# Side-chain substitutions in a minibinder for a C4-dicarboxylate ABC transporter

The target was a C4-dicarboxylate ABC transporter, or possibly one domain of it.

Target sequence: MLGWILEQTGLAQVAVTTFSTSDAFLCGVLNLRNRGLIQHSTLVADVKASAKTLKLSRLMTEAFDKVKLTLNHSKIMLVANDEWLVTVITSQNQTYGDRAECTFLTTDRDVYLNVHNMLNDLLDDTTTISLPRGEQATPAERA

Starting binder sequence: MLSIVEKFINVSDDLEERLFVIALKSSSEVSLTVRMGDNFVEPEFETKDPELLEEFKKELERMR

Modelled complex:
């Protein structure tokens, strides 16, 4: 999904919210980053995710510039640059091999802005935990 | 707001990608909802542009 979007948009900012994640998804994101398609990326995962998700903490911080843990039930993807505002809302976690039951993609500007504001409110919540990155955070830490 | 919905049974692995790529190539704002199960894909496309809706109808017919 993210690869298809970035191949159409080109270099963009990316934000992903999910309950849990997988090595396959994170490796896919790292590959897209290495291809120069990601300007800045944020991952929000659920703080109560399984022990498997916690074992992926190093890979999460390699794939994403910013990783936040919080109480999160949303499954959202935001992709934006000067020409594009893309919002994806899905029933599927960012885990390899799962089938989405329903996926919504829109390029509607108002939908993007409303979801972006909701995500920023979530990131500013005092219960949100930032994972330390091996490389320090970039100046463009917001989604 | 104009919409079209279709249902495909026993679909190829690349149908979902083709649908989203078509939506992303649109020159107007669009929304695409894809419902999926084990053996079906059900796209619903929405736009304010009637010419774009007709283009999507043609693409969906080619996928049958």
């Amino acid at each position: 999904m993210l690869g298809w979007i970035l191949e159409q948009t080109g270099l963009a900012q990316v934000a992903v919210t999910t309950f849990s994640t997988s090595d396959a998804f994170l490796c896919g994101v790292l590959n897209l980053r290495n291809r120069g398609l990601i300007q800045h990326s944020t991952l929000v995962a659920d703080v109560k995710a399984s022990a498997k998700t916690l074992k992926l903490s190093r890979l999460m911080t390699e794939a994403f510039d910013k990783v936040k843990l919080t109480l999160n039930h949303s499954k959202i993807m935001l992709v934006a640059n000067d020409e594009w505002l893309v919002t994806v809302i899905t029933s599927q976690n960012q885990t390899y091999g799962d089938r989405a039951e329903c996926t919504f993609l829109t390029t509607d500007r108002d939908v993007y802005l409303n979801v972006h504001n909701m995500l920023n409110d979530l990131l500013d919540d005092t219960t949100t935990i930032s994972l330390p990155r091996g490389e320090q955070a970039t100046p463009a830490e917001r989604a | 707001m104009l919409s079209i919905v279709e249902k495909f049974i026993n679909v190829s692995d690349d149908l979902e990608e083709r649908l989203f790529v078509i939506a992303l190539k649109s020159s107007s704002e669009v929304s695409l909802t894809v419902r999926m199960g084990d053996n079906f894909v059900e796209p619903e496309f929405e736009t304010k542009d009637p010419e774009l809706l007709e283009e999507f109808k043609k693409e969906l017919e080619r996928m049958r």

All structures and binding outcomes described here were computed, and none was confirmed by experiment.

## 1. Arg35→Lys

Against the target, the Arg35→Lys candidate was predicted to be about as good a binder as the starting sequence, which remained the working design. Arginine and lysine alike, at this position in the binder's second strand, only grazed target Glu101 and Cys102. Exchanging one long, positively charged side chain for another apparently changed little.

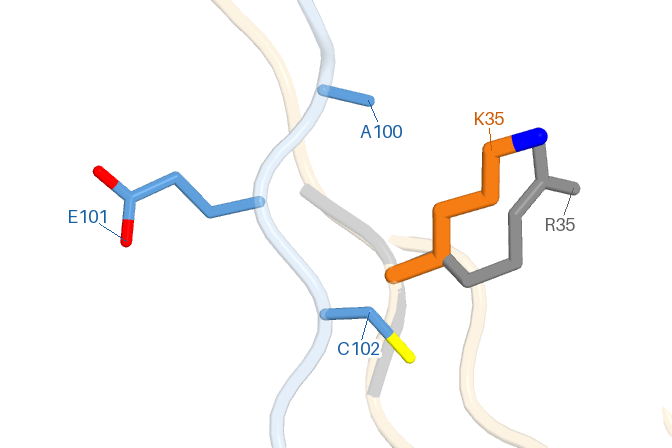
Binder Arg35→Lys, with the old side chain in gray, the new one in orange and target Ala100, Glu101 and Cys102 in blue. Each close-up shows one of several predicted models, with close polar atoms joined by dashes; a bond that most other predictions lack is treated as absent in the text.

## 2. Glu16→Phe and Leu24→Glu

Binding was modelled for Glu16→Phe with Leu24→Glu, which together hurt it severely. In the binder's first helix, Leu24 had packed against target Ile5, Gln8, Val86 and Leu105, whereas Glu16 hardly reached target Met1. The candidate could not be placed reliably. Burying a carboxylate in a largely nonpolar patch was a likely cause, although neither mutation was tested alone.

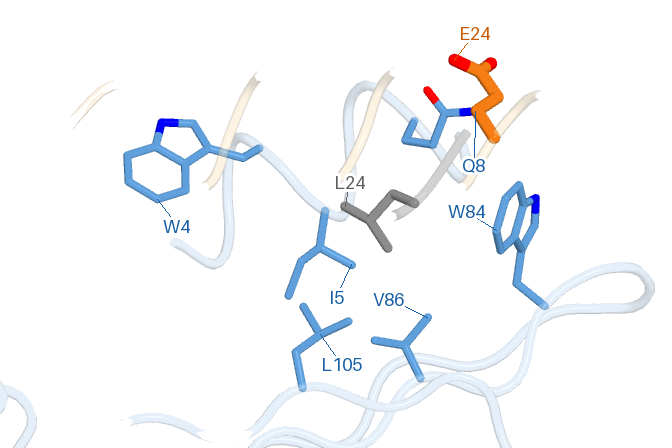
Leu24→Glu, overlaid on the earlier design's pose, among target Trp4, Ile5, Gln8, Trp84, Val86 and Leu105.

## 3. Val30→Gln and Asp38→Tyr

The predicted effect of Val30→Gln and Asp38→Tyr on binding was strongly detrimental. Both positions lay in binder loops, where the Val30 backbone had hydrogen-bonded to target Thr106 and Thr107 and Asp38 had just brushed target Arg99. No dependable pose emerged. Glutamine may have disturbed the hydrogen-bonded loop, but the bulky tyrosine could also have contributed.

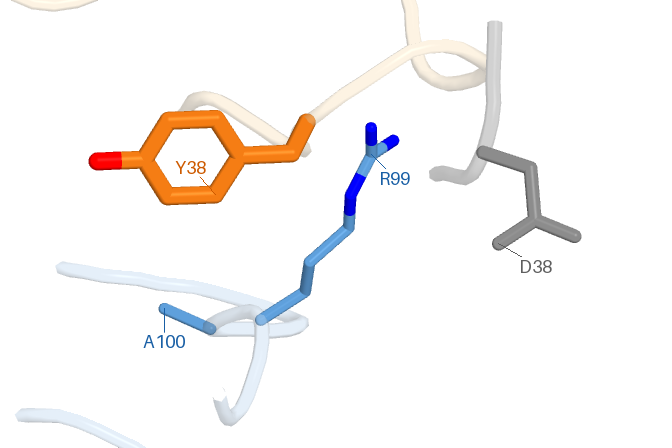
Asp38→Tyr, overlaid on the earlier design's pose, beside target Arg99 and Ala100.

## 4. Glu29→Arg

The Glu29→Arg candidate was predicted to be a worse binder than the working design. Binder Glu29, in a loop, had rested against target Asp108 despite their shared negative charge, and had hydrogen-bonded to the backbone of target Arg109. Charge reversal might have relieved the repulsion, yet it left the pose uncertain. The hydrogen bond may have mattered more, since an arginine side chain cannot replace a carboxylate as an acceptor.

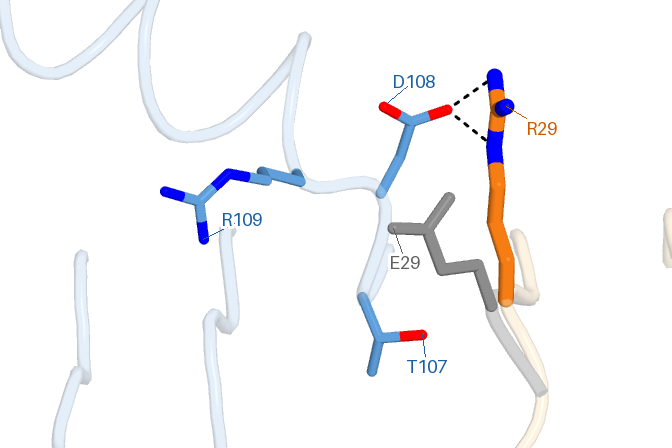
Glu29→Arg with target Thr107, Asp108 and Arg109.

## 5. Glu17→Phe and Leu32→His

Binding was evaluated for Glu17→Phe with Leu32→His, which were predicted to hurt it greatly. In the binder's first helix, Glu17 had both packed against and hydrogen-bonded to target Trp4, while Leu32 in the second strand paired its backbone with that of target Leu105. The candidate had no well-defined placement. Phenylalanine lacks glutamate's hydrogen-bonding group, and the more polar histidine may have unsettled the strand, so either could have been responsible.

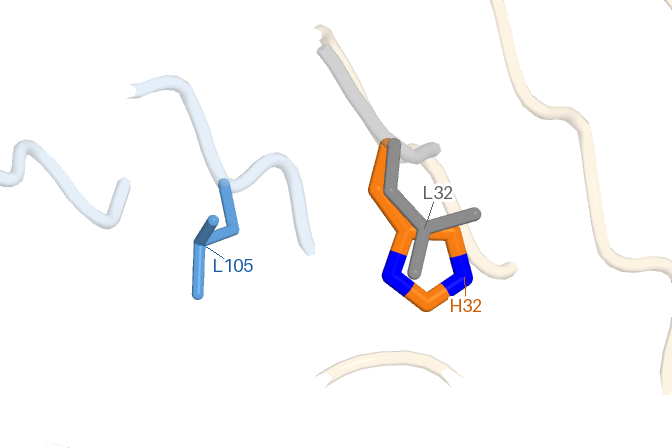
Leu32→His next to target Leu105.

## 6. Ser26→Arg and Val34→Leu

The computed effect of Ser26→Arg and Val34→Leu on binding was strongly favorable, and this candidate became the working design. In the loop following the binder's first helix, Ser26 had made no persistent contact, and Arg26 only skimmed target Trp84. Binder Leu34 kept valine's backbone pairing with target Thr103.

The larger changes lay elsewhere. Binder Phe20 gained packing against target Ile5, and binder Leu24 and Ser27 against target Trp84. Meanwhile, Leu24 left target Val86, and binder Glu29 lost its packing against target Asp108 and its hydrogen bond to target Arg109. The pair may therefore have acted indirectly, by reseating the helix and loop around the broad Trp84 ring.

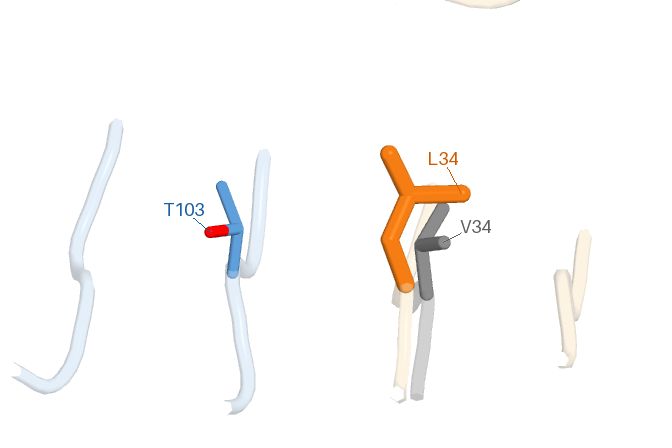
Val34→Leu next to target Thr103.

## 7. Ser28→His and Arg35→Phe

The candidate carrying Ser28→His and Arg35→Phe was predicted to be a far worse binder than the new working design. The backbone of binder Ser28 had hydrogen-bonded to target Thr107, while binder Arg35 lay at the fringe of target Glu101 and Cys102. An imidazole ring may have been too large for the loop, but without a trustworthy pose its effect could not be separated from that of phenylalanine.

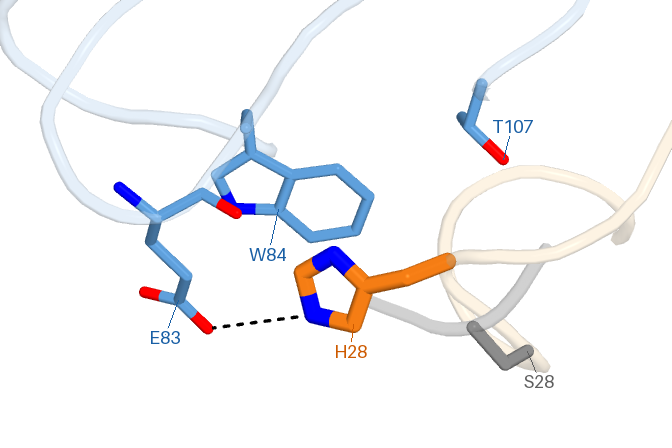
Ser28→His with target Glu83, Trp84 and Thr107.

## 8. Val30→Asn

Binding was modelled for Val30→Asn, which hurt it. Binder Val30 had packed against target Thr107 and made backbone hydrogen bonds to it and to Thr106, whereas asparagine made only glancing contact with target Trp84 and Thr107. The whole binder shifted: its Phe20 exchanged target Met1 for Gln8 and Val86, its Leu24 lost target Ile5 and Leu105, and its Glu17 approached the like-charged target Glu7. Valine's branched, nonpolar side chain probably helped hold the loop in register.

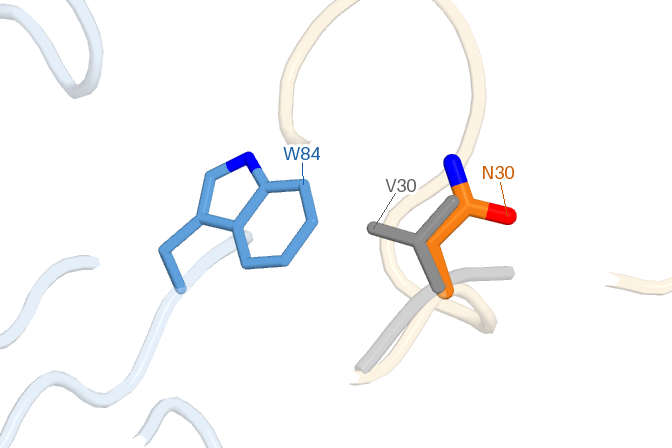
Val30→Asn near target Trp84, with the old binder overlaid on the new pose.

## 9. Leu24→Ile and Ser31→Lys

The predicted effect of Leu24→Ile and Ser31→Lys on binding was highly detrimental. Binder Leu24 had nestled among target Ile5, Gln8, Trp84 and Leu105, and Ser31 in the second strand had lain against target Phe104 while hydrogen-bonding to Thr106. No reliable complex was obtained. Isoleucine branches closer to the backbone and may have fitted the patch poorly, while lysine was unlikely to reproduce serine's short-range hydrogen bond.

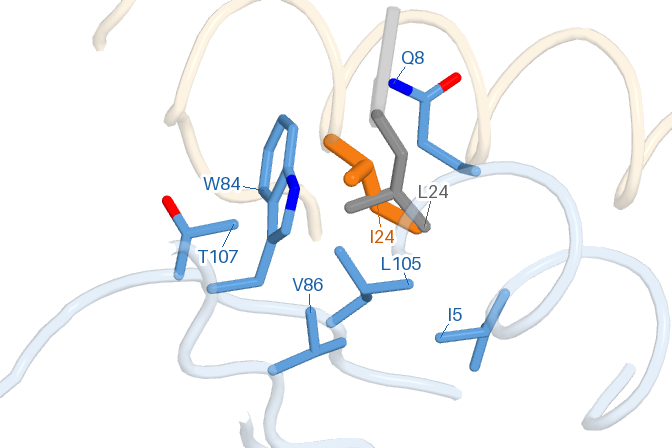
Leu24→Ile among target Ile5, Gln8, Trp84, Val86, Leu105 and Thr107.

## 10. Gly37→Trp

Binding was computed for Gly37→Trp, which hurt it badly. Gly37, in the binder's second strand, had no lasting contact with the target, and the candidate's placement was uncertain, so contacts did not explain the result. A large indole may have caused crowding or disfavored a backbone conformation open to glycine.

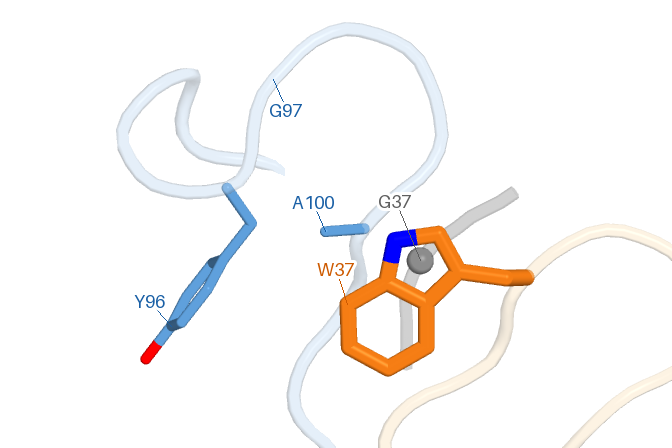
Gly37→Trp with target Tyr96, Gly97 and Ala100.

## 11. Ser27→Pro

The Ser27→Pro candidate was predicted to be a better binder than the working design, and replaced it. Binder Ser27 had hydrogen-bonded to target Glu83 and packed against both Glu83 and Trp84. Proline retained only the Trp84 contact. A nonpolar surface facing the indole, perhaps aided by a stiffer loop, seemed to be worth more than the hydrogen bond.

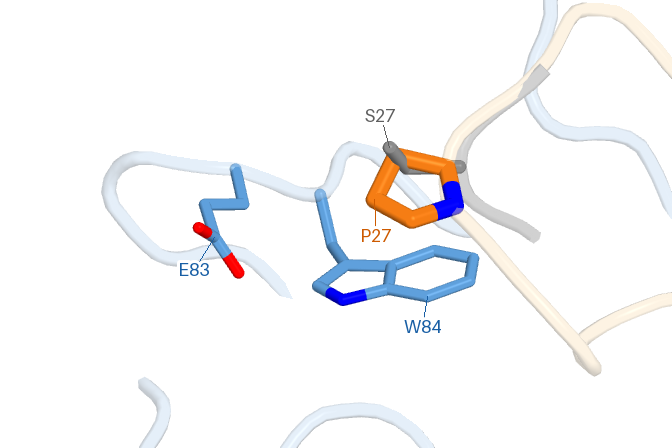
Ser27→Pro beside target Glu83 and Trp84.

## 12. Glu17→Gln and Met36→Gln

The modelled effect of Glu17→Gln and Met36→Gln on binding was roughly neutral, and neither was retained. Binder Gln17 lay against target Trp4 as glutamate had, and binder Gln36 preserved the backbone pairing with target Glu101. These contacts apparently required neither the negative charge nor the methionine side chain.

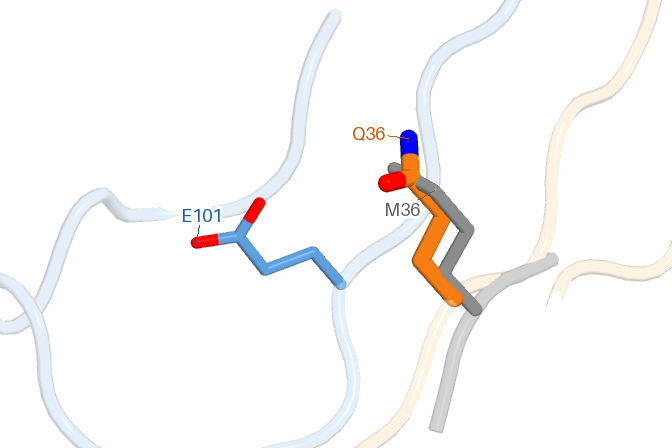
Met36→Gln next to target Glu101.

## 13. Phe20→Val and Pro27→Ile

Binding was evaluated for Phe20→Val with Pro27→Ile, which were predicted to help it and were carried forward. In the binder's first helix, Val20 kept phenylalanine's contacts with target Met1, Trp4 and Leu105 but not Ile5. Binder Ile27 reached target Glu83 as well as Trp84. Elsewhere, binder Glu16 gained packing against target Met1, while binder Leu24 and Val30 lost theirs against target Leu105 and Thr107, respectively. A smaller residue may have let the helix settle differently, or isoleucine may have covered Trp84 better, but their contributions were not isolated.

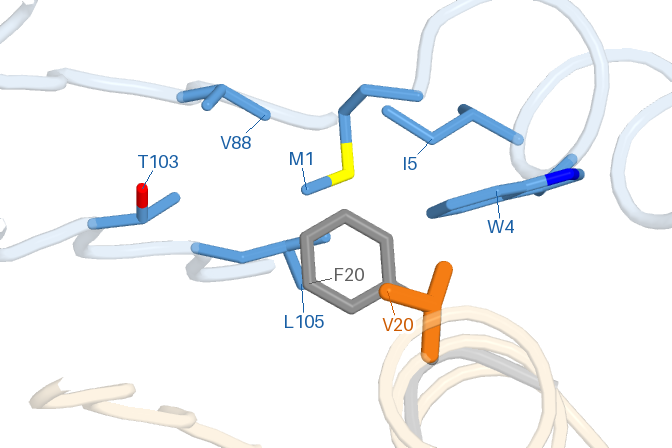
Phe20→Val among target Met1, Trp4, Ile5, Val88, Thr103 and Leu105.

## 14. Val30→Thr and Phe40→Ile

The predicted effect of Val30→Thr and Phe40→Ile on binding was strongly detrimental. Binder Thr30 preserved the backbone hydrogen bonds to target Thr106 and Thr107. In the binder's third strand, Ile40 lost phenylalanine's faint contact with target Ala100, and in the loop Ile27 ceased to pack against target Glu83. These small changes did not account for so large a decline. Added polarity at position 30 or altered packing within the binder remained possibilities.

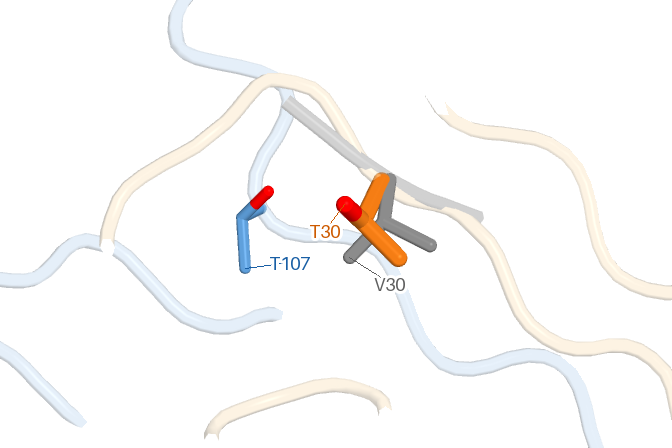
Val30→Thr next to target Thr107.

## 15. Val20→Ile and Met36→Ala

The candidate with Val20→Ile and Met36→Ala was predicted to be a worse binder than the working design. Binder Ile20 still met target Met1, Trp4 and Leu105, and Ala36 still paired with the backbone of target Glu101. Binder Glu16, however, lost its packing against target Met1 and Trp4. The extra carbon at position 20 may have nudged the helix away, although alanine's weaker preference for strands could also have mattered.

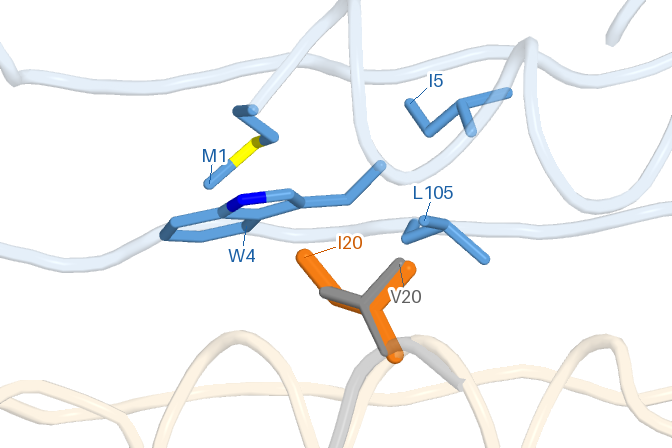
Val20→Ile with target Met1, Trp4, Ile5 and Leu105.

## 16. Val30→Ala and Leu34→Val

Binding was modelled for Val30→Ala with Leu34→Val, which hurt it. The binder's backbone hydrogen bonds persisted, from position 30 to target Thr106 and Thr107 and from position 34 to target Thr103, so the contacts offered no explanation. Both mutations removed nonpolar bulk that may have supported the loop and strand.

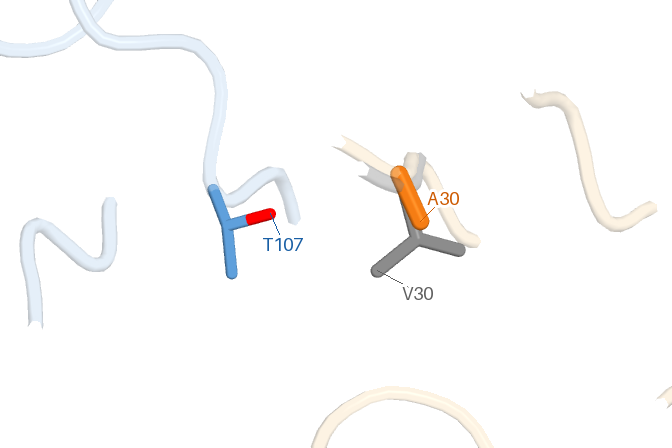
Val30→Ala next to target Thr107.

## 17. Arg26→Met

The computed effect of Arg26→Met on binding was detrimental. Methionine lost arginine's marginal contact with target Trp84. In addition, binder Ile27 came away from target Glu83 and Trp84, and binder Glu16 from target Met1. Contacts of the starting design returned, between binder Leu24 and target Val86 and between binder Glu29 and target Asp108 and Arg109. This reversal suggested that Arg26 helped position the loop against Trp84 despite making little contact itself.

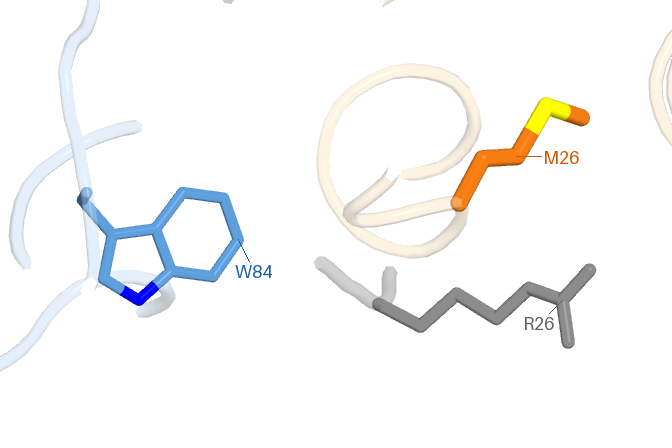
Arg26→Met near target Trp84.

## 18. Glu17→Arg and Asp38→Glu

The candidate with Glu17→Arg and Asp38→Glu was predicted to be about as good a binder as the working design, which was kept. Binder Arg17 maintained the packing against target Trp4 despite the charge reversal, probably through its methylene groups. Binder Glu38 came near the like-charged target Asp98, whereas aspartate had made no stable contact, but no net penalty was evident.

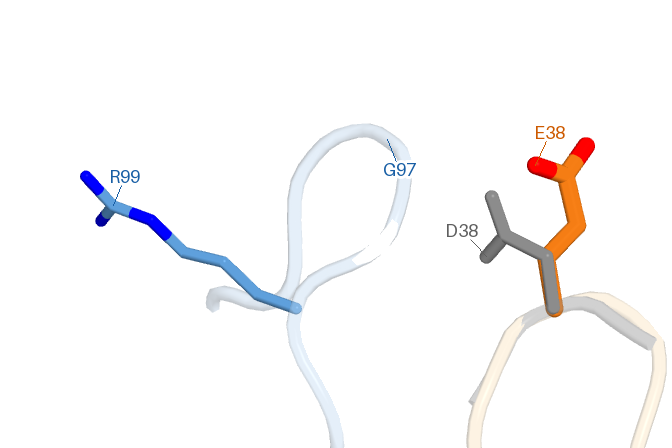
Asp38→Glu with target Gly97 and Arg99.

## 19. Glu16→Trp and Glu17→Val

Binding was evaluated for Glu16→Trp with Glu17→Val, which were predicted to hurt it severely. Both binder glutamates had packed against target Trp4, and Glu16 also against target Met1. The candidate could not be positioned with confidence. Tryptophan may have crowded this end of the interface, while valine has less reach than glutamate and is less suited to a helix.

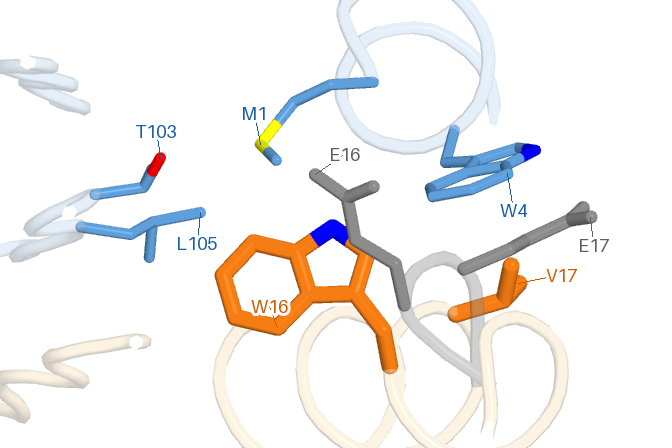
Glu16→Trp and Glu17→Val with target Met1, Trp4, Thr103 and Leu105.

## The resulting design and the target's preferences

The best design overall was candidate 13, which differed from the start by Phe20→Val, Ser26→Arg, Ser27→Ile and Val34→Leu. It was predicted to bind far better than the starting sequence, and its interface was modelled with confidence.

Final binder sequence: MLSIVEKFINVSDDLEERLVVIALKRISEVSLTLRMGDNFVEPEFETKDPELLEEFKKELERMR

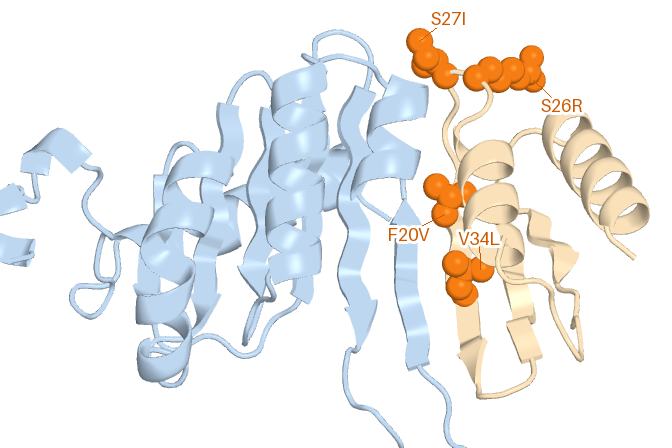
The whole final complex, with the target in pale blue, the binder in pale orange and side chains that differ from the start as orange spheres.

The predictions favored a binder that paired a strand with the target and laid a helix alongside. The backbones of binder Leu32, Leu34 and Met36 bonded to target Leu105, Thr103 and Glu101, respectively, while the small, polar Ser31 met target Phe104 and Thr106. The best candidates had leucine at position 34, although it was never varied alone, and position 36 tolerated glutamine.

On the binder's helix, the predictions favored leucine at position 24, against target Ile5, Gln8 and Trp84, with Val21 also meeting Gln8. Paired mutations pointed to a compact nonpolar residue at position 20, facing target Met1, Trp4 and Leu105. Binder Glu16 packed against target Met1 and Trp4, and position 17 accepted long polar side chains whatever their charge. In the following loop, the preferred residues were arginine at 26, a nonpolar residue at 27 against target Trp84, and valine at 30, whose backbone joined that of Ser28 in bonding to target Thr107.

The clearest substitutions to avoid, each predicted to weaken binding on its own, were methionine at binder position 26, arginine at 29, asparagine at 30 and especially tryptophan at 37. Aromatic residues at 16 or 17, histidine at 28 or 32, lysine at 31 and replacements for Leu24 were also disfavored, although that evidence came only from paired mutations.